# Recognition of a bacterial Hpt domain by a helical minibinder

The target was a bacterial Hpt (histidine phosphotransfer) domain protein, from a family that relays phosphoryl groups in signalling.

Target sequence: MSPEYALPGPEMPVIDESRLMAEFGGDREILAELRDLFLDHAPPLFESIRQAIADREIDVIARDGHSLKGACATYGAPRLAMICKVVELAAKAGDWATIDQHQDQFVQEYEKVFEAIGNLSVT

Its site was largely helical. The target's Leu20, Phe24, Ile30, Leu34, Leu37, Phe38 and Ala71 formed a nonpolar surface, accompanied by acidic Glu23, Asp27, Glu29 and Glu33, and by His41, Arg63, His66, Ser67 and Thr74. The 74-residue binder met it with helices 2 and 3 and the loop before helix 2.

Starting binder: MTDEEKRAEIARLIVELKAEARELKRTRPKGGGMFVYLVTMRLIEWVRAHPDDLDRSLKILRWLRRLVDREAAS

A model of the two together, with the target as the first chain:
């Protein structure tokens, strides 16, 4: 039986730096460092997950889905964090139907994150 | 806090956070542990490169303290 998964609603922002802004408001250098770390860390995880879905390597999907979820939660990419959680939990349950059903959304949410960050980096 | 007290706290936090972040990397190398380690090490590098900016350094290290504690508890 497919478990119910929490998916991001239309009101949830692609990028939410509010927690980081509460800590470092006005510290553009620190925010840029954290953004750069995320931009370096997330793409190899995304590509690993995408390839693992294609190759049906379910343990890799669970492992790297968990990793990307954690990075998204730390930086402030809540929509992508939620879809990573769906993919991770589905992988741990052996639920290929859910993985296949949501893989396009996973790609779309990843692309939205990088588009949004690209718009922030016009400085 | 005096500048000397700030420097002492900065030094203490760097030692503690490096050790704890390395442990998170070792025990949770996938997921949050690796990213928290990378963030911690990079920002400690920033702190060490800015020895005269005590207030920003303390802000960074106290945030890292909370980040590392949150990751360890999860």
């Amino acid at each position: 039986m497919s478990p119910e998964y929490a998916l991001p609603g239309p009101e949830m922002p692609v990028i939410d730096e509010s927690r980081l802004m509460a800590e470092f408001g006005g510290d553009r250098e620190i925010l840029a460092e954290l953004r750069d770390l995320f931009l370096d860390h997330a793409p190899p995880l995304f590509e690993s997950i995408r390839q693992a879905i294609a190759d049906r390597e379910i343990d890799v999907i669970a492992r790297d889905g968990h990793s990307l979820k954690g990075a998204c939660a730390t930086y402030g990419a809540p929509r992508l964090a939620m879809i990573c959680k769906v993919v991770e939990l589905a992988a741990k349950a052996g639920d290929w139907a859910t993985i296949d059903q949501h893989q396009d959304q996973f790609v779309q949410e990843y692309e939205k994150v990088f588009e949004a960050i690209g718009n922030l980096s016009v400085t | 806090m005096t500048d000397e007290e700030k420097r002492a706290e900065i030094a203490r936090l760097i030692v503690e956070l490096k050790a704890e972040a390395r442990e998170l990397k070792r025990t949770r190398p996938k997921g949050g542990g690796m990213f928290v380690y990378l963030v911690t090490m990079r920002l400690i590098e920033w702190v060490r490169a800015h020895p005269d900016d005590l207030d920003r350094s303390l802000k960074i290290l106290r945030w890292l303290r909370r980040l590392v504690d949150r990751e360890a508890a999860s």

All structures and binding effects described here came from computation, not measurement. Each mutant carried two swaps in the binder and was compared with the working design, the best one up to that point.

## 1. Lys30 to Gln, Arg66 to Asn

Loop residue Lys30 lay against the target's like-charged Arg63, while Arg66 in helix 3 formed a salt bridge with the target's Glu23. The predicted effect on binding was negligible, and the starting design was kept. Gln30 hydrogen-bonded to Arg63, and through its backbone to the target's Ser67, but Asn66 found no lasting partner. Relieved repulsion may have offset the lost bridge.

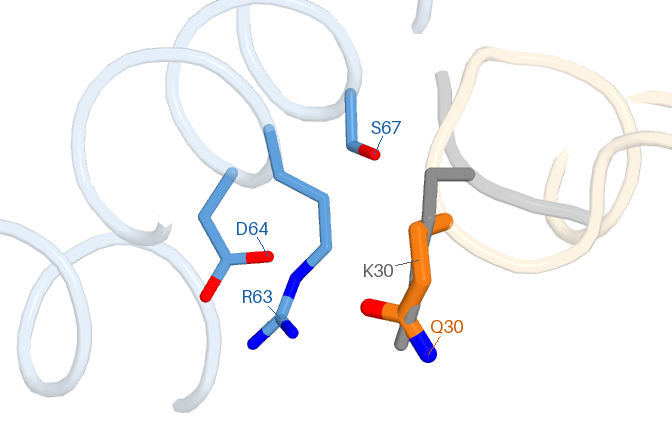
Lys30 to Gln near the target's Arg63, Asp64 and Ser67, with the old side chain gray, the new one orange and target residues blue. Only one of the repeated predictions is pictured each time, with dashes for its possible hydrogen bonds; the description keeps to bonds found in a majority of the models.

## 2. Met34 to His, Arg42 to Tyr

In helix 2, Met34 touched the target's His41, and Arg42 lay along its Leu37 and paired with its Glu33. The resulting mutant was predicted to bind more loosely than the working design. The binder shifted: His34 lost steady contact, Tyr42 met the target's Gly70 and Ala71, and binder Phe35 left the target's Leu37 and Phe38. The original pair probably helped hold helix 2 in register.

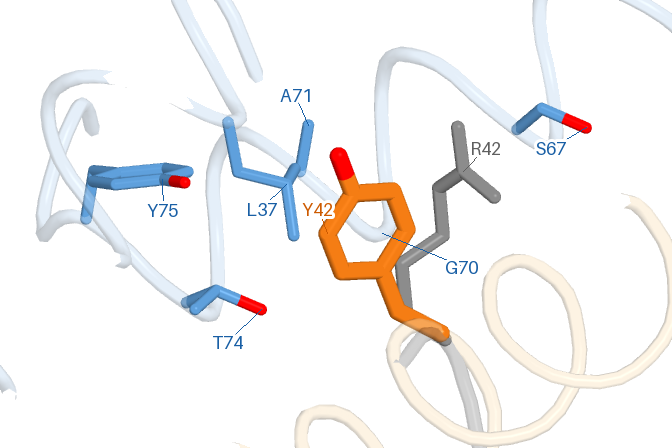
Arg42 to Tyr, with the target's Leu37, Gly70, Ala71 and Thr74.

## 3. Gly31 to Gln, Phe35 to His

Loop residue Gly31 grazed the target's His66 and Ser67. Phe35, in helix 2, nestled among the target's Leu37, Phe38, His41, Ala71 and Thr74. The computed verdict was neutral. Gln31 remained peripheral. His35 gave up Leu37 and Phe38 but hydrogen-bonded to Thr74, and binder Arg42 gained a salt bridge to the target's Asp40. Polar contacts apparently compensated for lost packing.

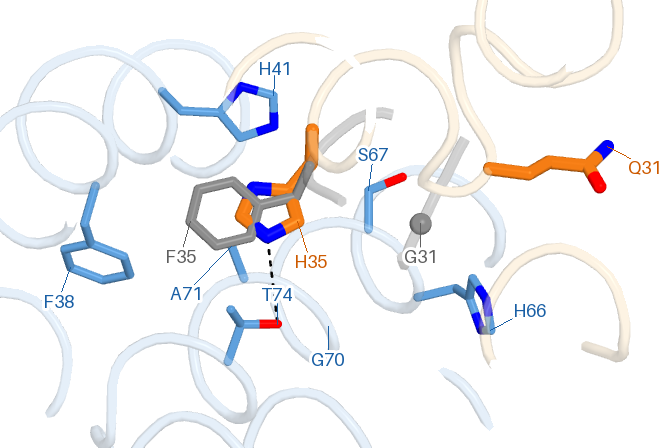
Phe35 to His and Gly31 to Gln, with the target's Phe38, His41, Ser67 and Thr74.

## 4. Val39 to Thr, Ile60 to Asp

Val39 in helix 2 rested on the target's Leu34 and Leu37, and Ile60 in helix 3 on its Ile30. The swaps were strongly unfavorable for predicted binding. No reliable bound structure emerged. Both placed polar groups against hydrocarbon, where shedding water is likely to be costly.

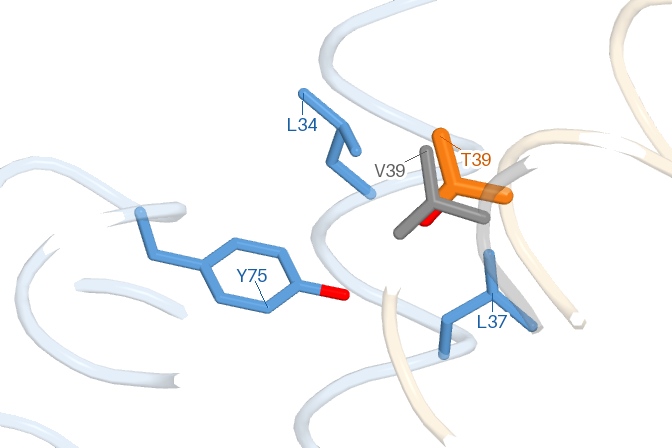
Val39 to Thr, with the target's Leu34, Leu37 and Tyr75.

## 5. Arg42 to Glu, Leu67 to Phe

Arg42 bridged to the target's Glu33, and Leu67 in helix 3 touched the target's Thr74. This mutant was expected to bind far more loosely than the working design. It could not be placed with confidence. Charge reversal beside Glu33 was a plausible cause, although the bulkier Phe67 may have contributed.

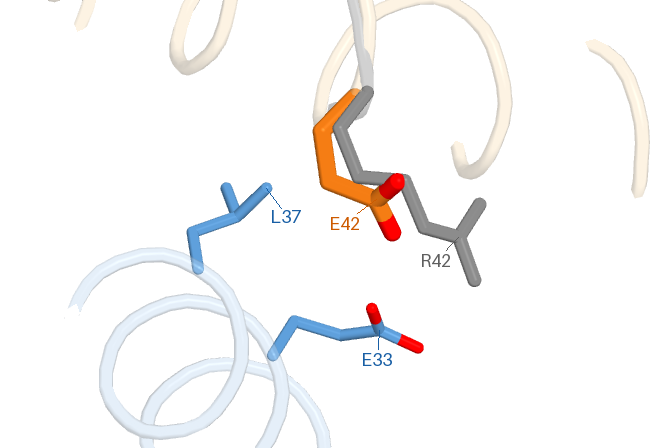
Arg42 to Glu, overlaid on the earlier pose beside the target's Glu33 and Leu37.

## 6. Leu43 to His, Arg56 to Lys

Leu43 in helix 2 contacted the target's Leu34, and Arg56 in helix 3 paired with the target's Asp27. The computed verdict was severely detrimental. The binding mode became uncertain. Since lysine preserved the charge, suspicion fell mainly on polar histidine facing a nonpolar patch.

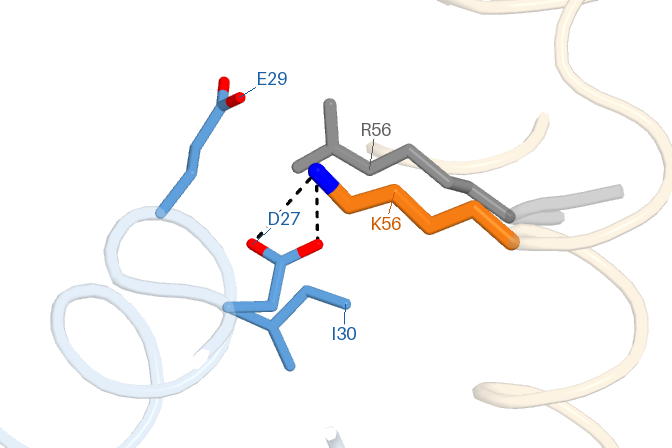
Arg56 to Lys, with the target's Asp27, Glu29 and Ile30.

## 7. Leu38 to Arg, Arg42 to Glu

Leu38 in helix 2 leaned on the target's His41, one turn from the bridge between Arg42 and the target's Glu33. For predicted binding, the pair was highly unfavorable. No dependable pose was found. Glu42 had now accompanied two large losses, consistent with repulsion from Glu33, which left the effect of Arg38 unresolved.

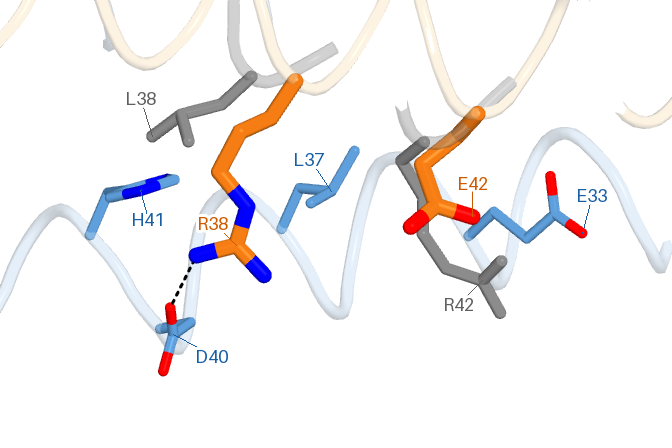
Leu38 to Arg and Arg42 to Glu, with the target's Glu33, Leu37, Asp40 and His41.

## 8. Leu43 to Ala, Arg56 to Lys

The contacts at stake were again Leu43 with the target's Leu34 and Arg56 with its Asp27. The mutant was modelled as a looser binder than the working design. Lys56 kept the salt bridge, whereas Ala43 made no steady contact. Mutant 6 differed only at position 43 and fared worse still, suggesting that a polar ring there cost more than missing packing.

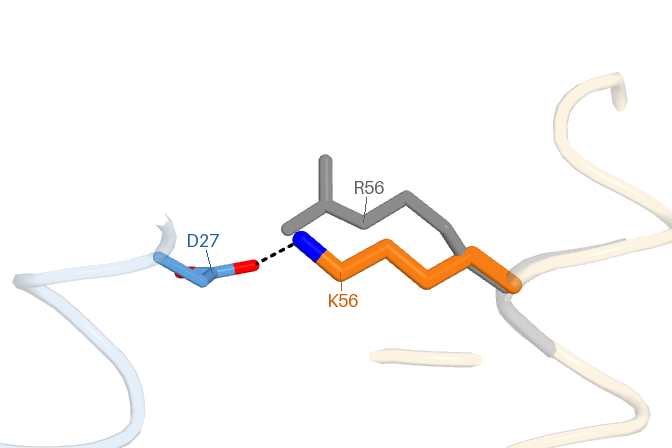
Arg56 to Lys beside the target's Asp27.

## 9. Lys59 to Tyr, Ile60 to Phe

In helix 3, Lys59 lay on the target's Phe24 and paired with its Asp27, while Ile60 covered its Ile30. The prediction judged the mutant very detrimental. No convincing complex formed. Two aromatic rings may have crowded this surface, and tyrosine could not supply the lost charge.

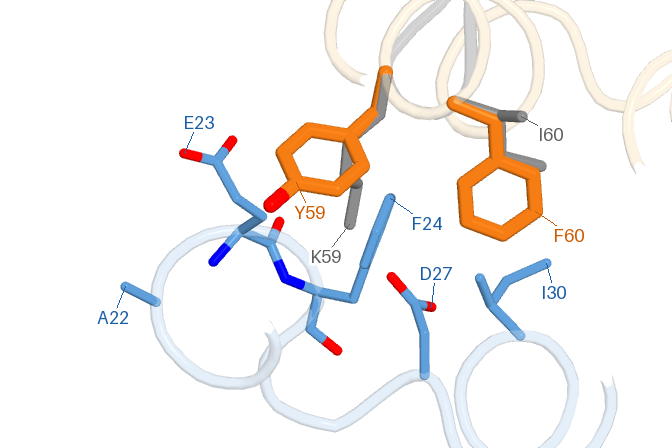
Lys59 to Tyr and Ile60 to Phe, overlaid on the earlier pose near the target's Phe24, Asp27 and Ile30.

## 10. Leu38 to Lys, Ala49 to Glu

Leu38 rested against the target's His41; Ala49, farther along helix 2, had no regular target contact. The effect on predicted binding was favorable, and this mutant became the working design. Lys38 hydrogen-bonded to His41, while Glu49 stayed clear of the target. A long side chain with a polar tip plausibly suited the histidine, though an indirect contribution from Glu49 could not be excluded.

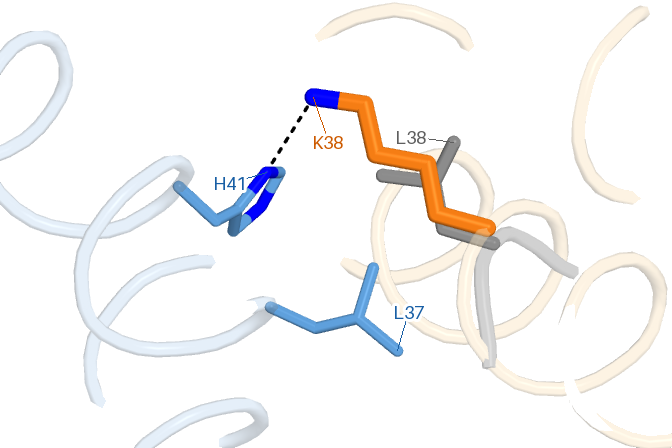
Leu38 to Lys, with the target's Leu37 and His41.

## 11. Lys30 to Leu, Leu67 to Lys

Lys30 adjoined the target's Arg63, its backbone bonded to the target's Ser67, and Leu67 touched the target's Thr74. The result was a weaker predicted binder than the working design. Both new residues retained those contacts, but binder Leu43 lost the target's Ile30, which it had touched in the working design. That loss, or a charge beside Thr74, may have outweighed the relieved repulsion at Arg63.

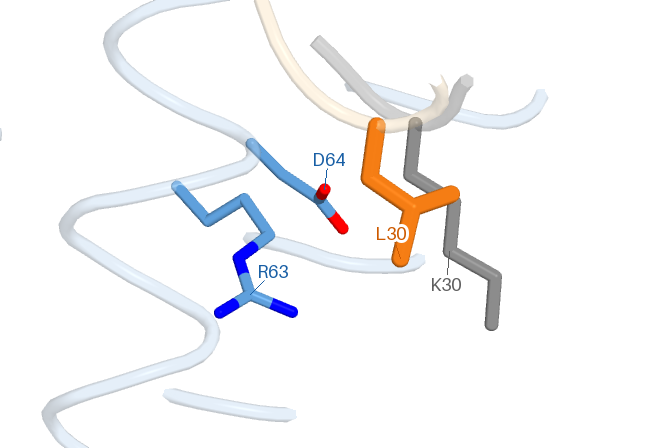
Lys30 to Leu, with the target's Arg63 and Asp64.

## 12. Ile60 to Arg, Ser74 to Arg

Ile60 sat against the target's Phe24 and Ile30, and the binder's terminal Ser74 brushed the target's His66. The computed verdict was sharply detrimental. No trustworthy pose remained. Despite the acids nearby, a large charged group at position 60 probably suited its immediate nonpolar neighbors poorly.

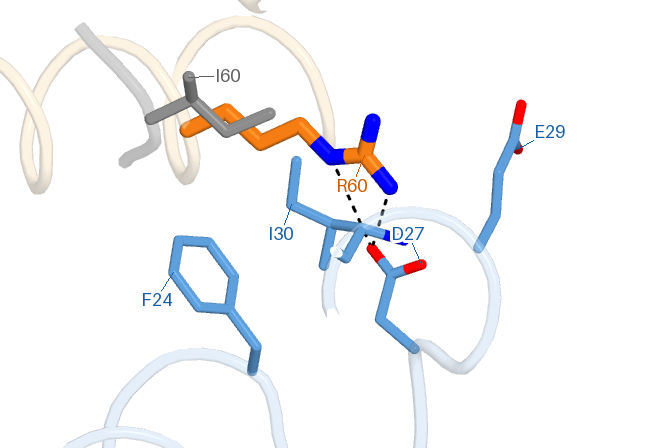
Ile60 to Arg, with the target's Phe24, Asp27, Glu29 and Ile30.

## 13. Lys30 to Ser, Trp46 to Val

Lys30 still faced the target's Arg63. Trp46 in helix 2 lay over the target's Glu29 and Ile30, hydrogen-bonding to the former. The swaps favored predicted binding and joined Lys38 and Glu49 in the new working design.

Ser30 kept the loop's contacts without the repulsion, and Val46 met the target's Ile30 and Glu33. Binder Arg56 gained a salt bridge to Glu29, perhaps because the bulky ring was gone, although binder Glu49 also came near that acid. Neither swap could be credited alone.

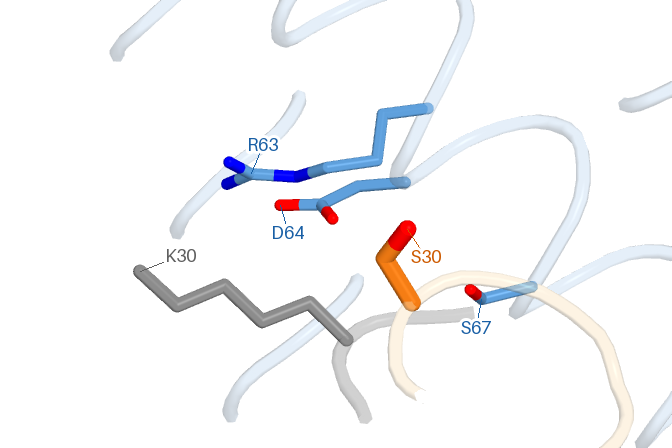
Lys30 to Ser, with the target's Arg63, Asp64 and Ser67.

## 14. Arg42 to Lys, Leu67 to His

Arg42 engaged the target's Glu33 and Leu37, and Leu67 its Thr74. The mutant was predicted to bind about as tightly as the working design, which was retained. Lys42 and His67 reproduced these contacts, though binder Val46 slipped off Glu33. A positive charge on a long stem seemed sufficient at position 42.

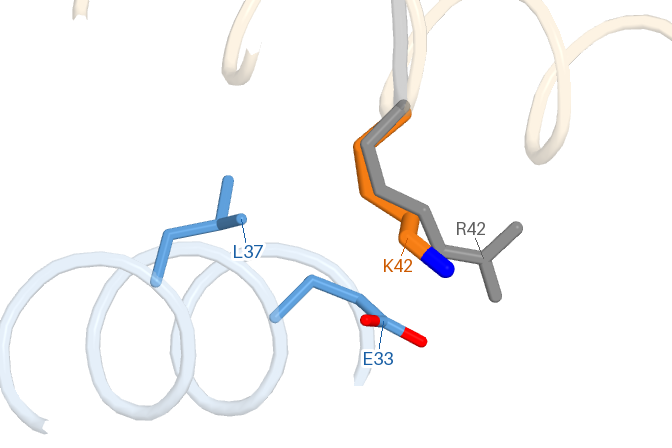
Arg42 to Lys, with the target's Glu33 and Leu37.

## 15. Val46 to Lys, His50 to Tyr

Val46 contacted the target's Ile30 and Glu33, while His50 only skimmed its Glu29. By computation the swaps were inconsequential, and neither was kept. Lys46 preserved the packing and bridged to both glutamates; Tyr50 stayed marginal. Binder Leu43 and Ile60 also picked up the target's Leu34 and Phe24, respectively. The added contacts did not explain the unchanged result.

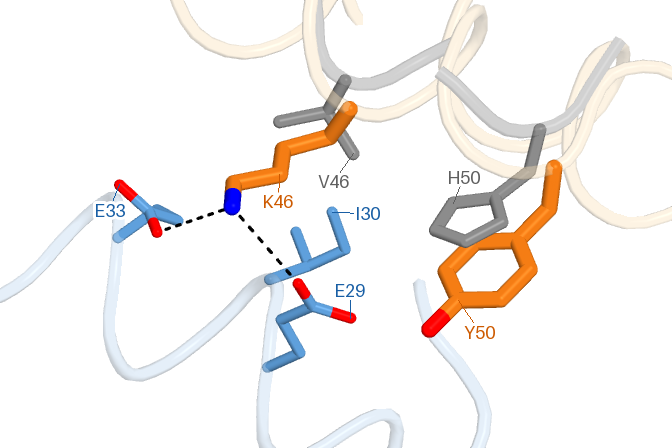
Val46 to Lys and His50 to Tyr, with the target's Glu29, Ile30 and Glu33.

## 16. Phe35 to Met, Val46 to Pro

Phe35 filled the space among the target's Leu37, Phe38, His41, Ala71 and Thr74, and Val46 touched its Ile30 and Glu33. The modelled effect on binding was unfavorable. Met35 reached only His41, from which binder Met34 and Lys38 disengaged. Pro46 met the target's Glu29 and Ile30. Losing the ring probably loosened the fit, and proline may have strained helix 2.

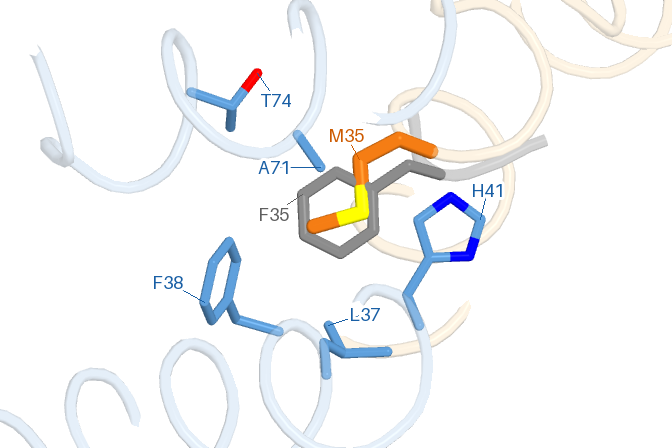
Phe35 to Met, with the target's Leu37, Phe38, His41, Ala71 and Thr74.

## 17. Phe35 to Ile, Leu43 to Met

Phe35 occupied the same pocket, and Leu43 lay on the target's Ile30. This mutant was a much looser predicted binder than the working design. Ile35 touched only the target's His41 and Leu45, and Met43 moved to its Leu34 and Leu37. Binder Met34 and Lys38 again lost His41, and Arg42 no longer packed against the target's Glu33. Hydrophobicity alone apparently could not replace a flat ring, though Met43 may have shared the blame.

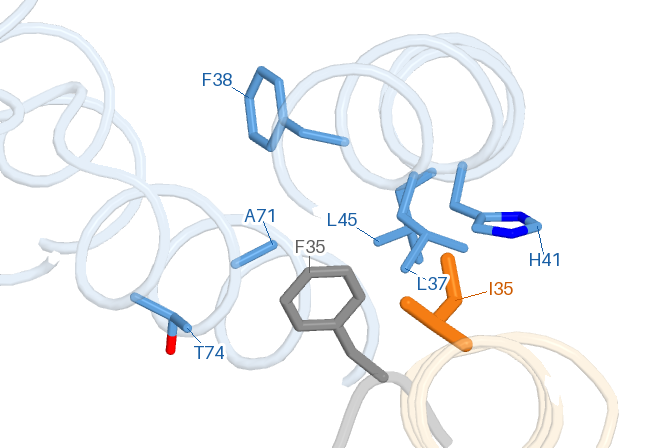
Phe35 to Ile, with the target's Leu37, Phe38, His41 and Leu45.

## 18. Ser30 to Lys, Arg56 to Tyr

Ser30 bordered the target's Arg63, while Arg56 bridged the target's Asp27 and Glu29 and touched its Ile30. The computed verdict was heavily detrimental. Lys30 restored the repulsion, and Tyr56 contacted only Asp27, with a hydrogen bond. Because earlier designs had accommodated Lys30, the two lost salt bridges were the likelier main cause.

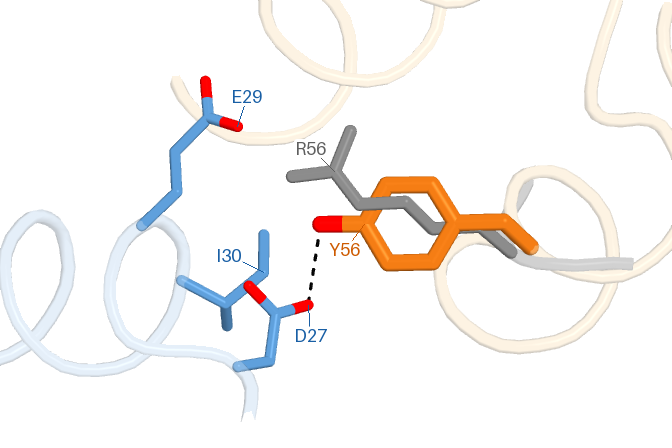
Arg56 to Tyr, with the target's Asp27, Glu29 and Ile30.

## 19. Phe35 to Lys, Ile60 to Lys

Phe35 sat in its pocket beside the target's Phe38, and Ile60 on the target's Ile30. The swaps were deeply unfavorable for predicted binding. The complex could not be modelled reliably, probably because both put charges into largely nonpolar surroundings.

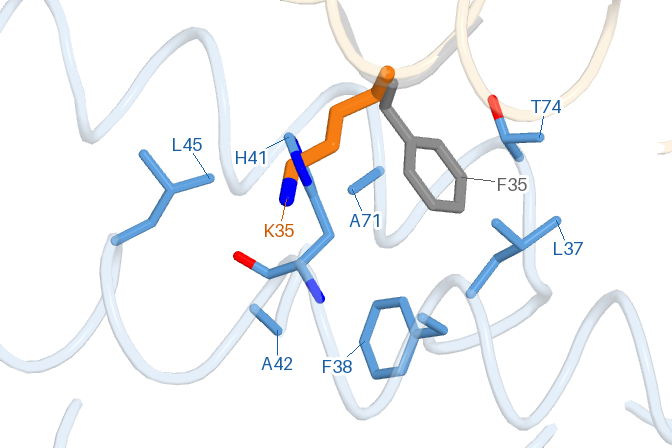
Phe35 to Lys, overlaid on the earlier pose among the target's Leu37, Phe38, His41, Ala71 and Thr74.

## What the target favored

The best design was mutant 13, carrying Ser30, Lys38, Val46 and Glu49. It had a confidently modelled interface and was predicted to bind far better than the starting binder.

Final binder: MTDEEKRAEIARLIVELKAEARELKRTRPSGGGMFVYKVTMRLIEVVREHPDDLDRSLKILRWLRRLVDREAAS

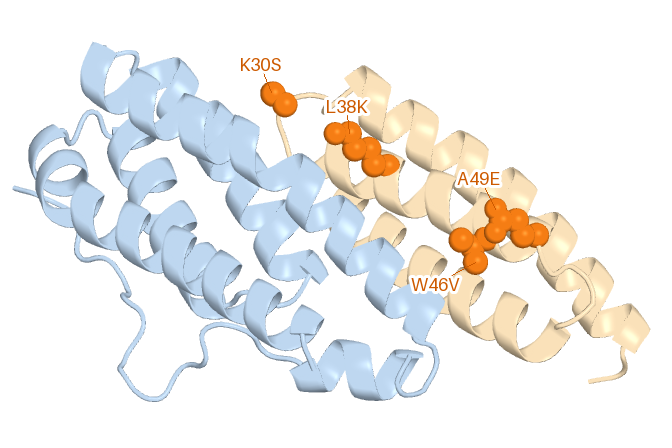
The final complex, with the target pale blue, the binder pale orange and side chains that differ from the start as orange spheres.

Because swaps came in pairs, single-position preferences remained inferences. The predictions favored a ring at binder position 35, phenylalanine or possibly histidine, and aliphatic Val39, Leu43 and Ile60 against the target's Ile30, Leu34 and Leu37. Binder Trp63, never varied, covered the target's Leu20, Phe24 and Leu34.

Around this core, they favored positive binder residues at 42, facing the target's Glu33, and at 56, facing its Asp27 and Glu29. Lys38 suited the target's His41, and a small neutral residue at 30 suited its Arg63. Binder position 46 accepted valine or lysine.

The predictions argued against an acid at binder position 42, tyrosine at 42 or 56, proline at 46, loss of the ring at 35, a polar or shortened residue at 43, and charge or extra bulk at 60.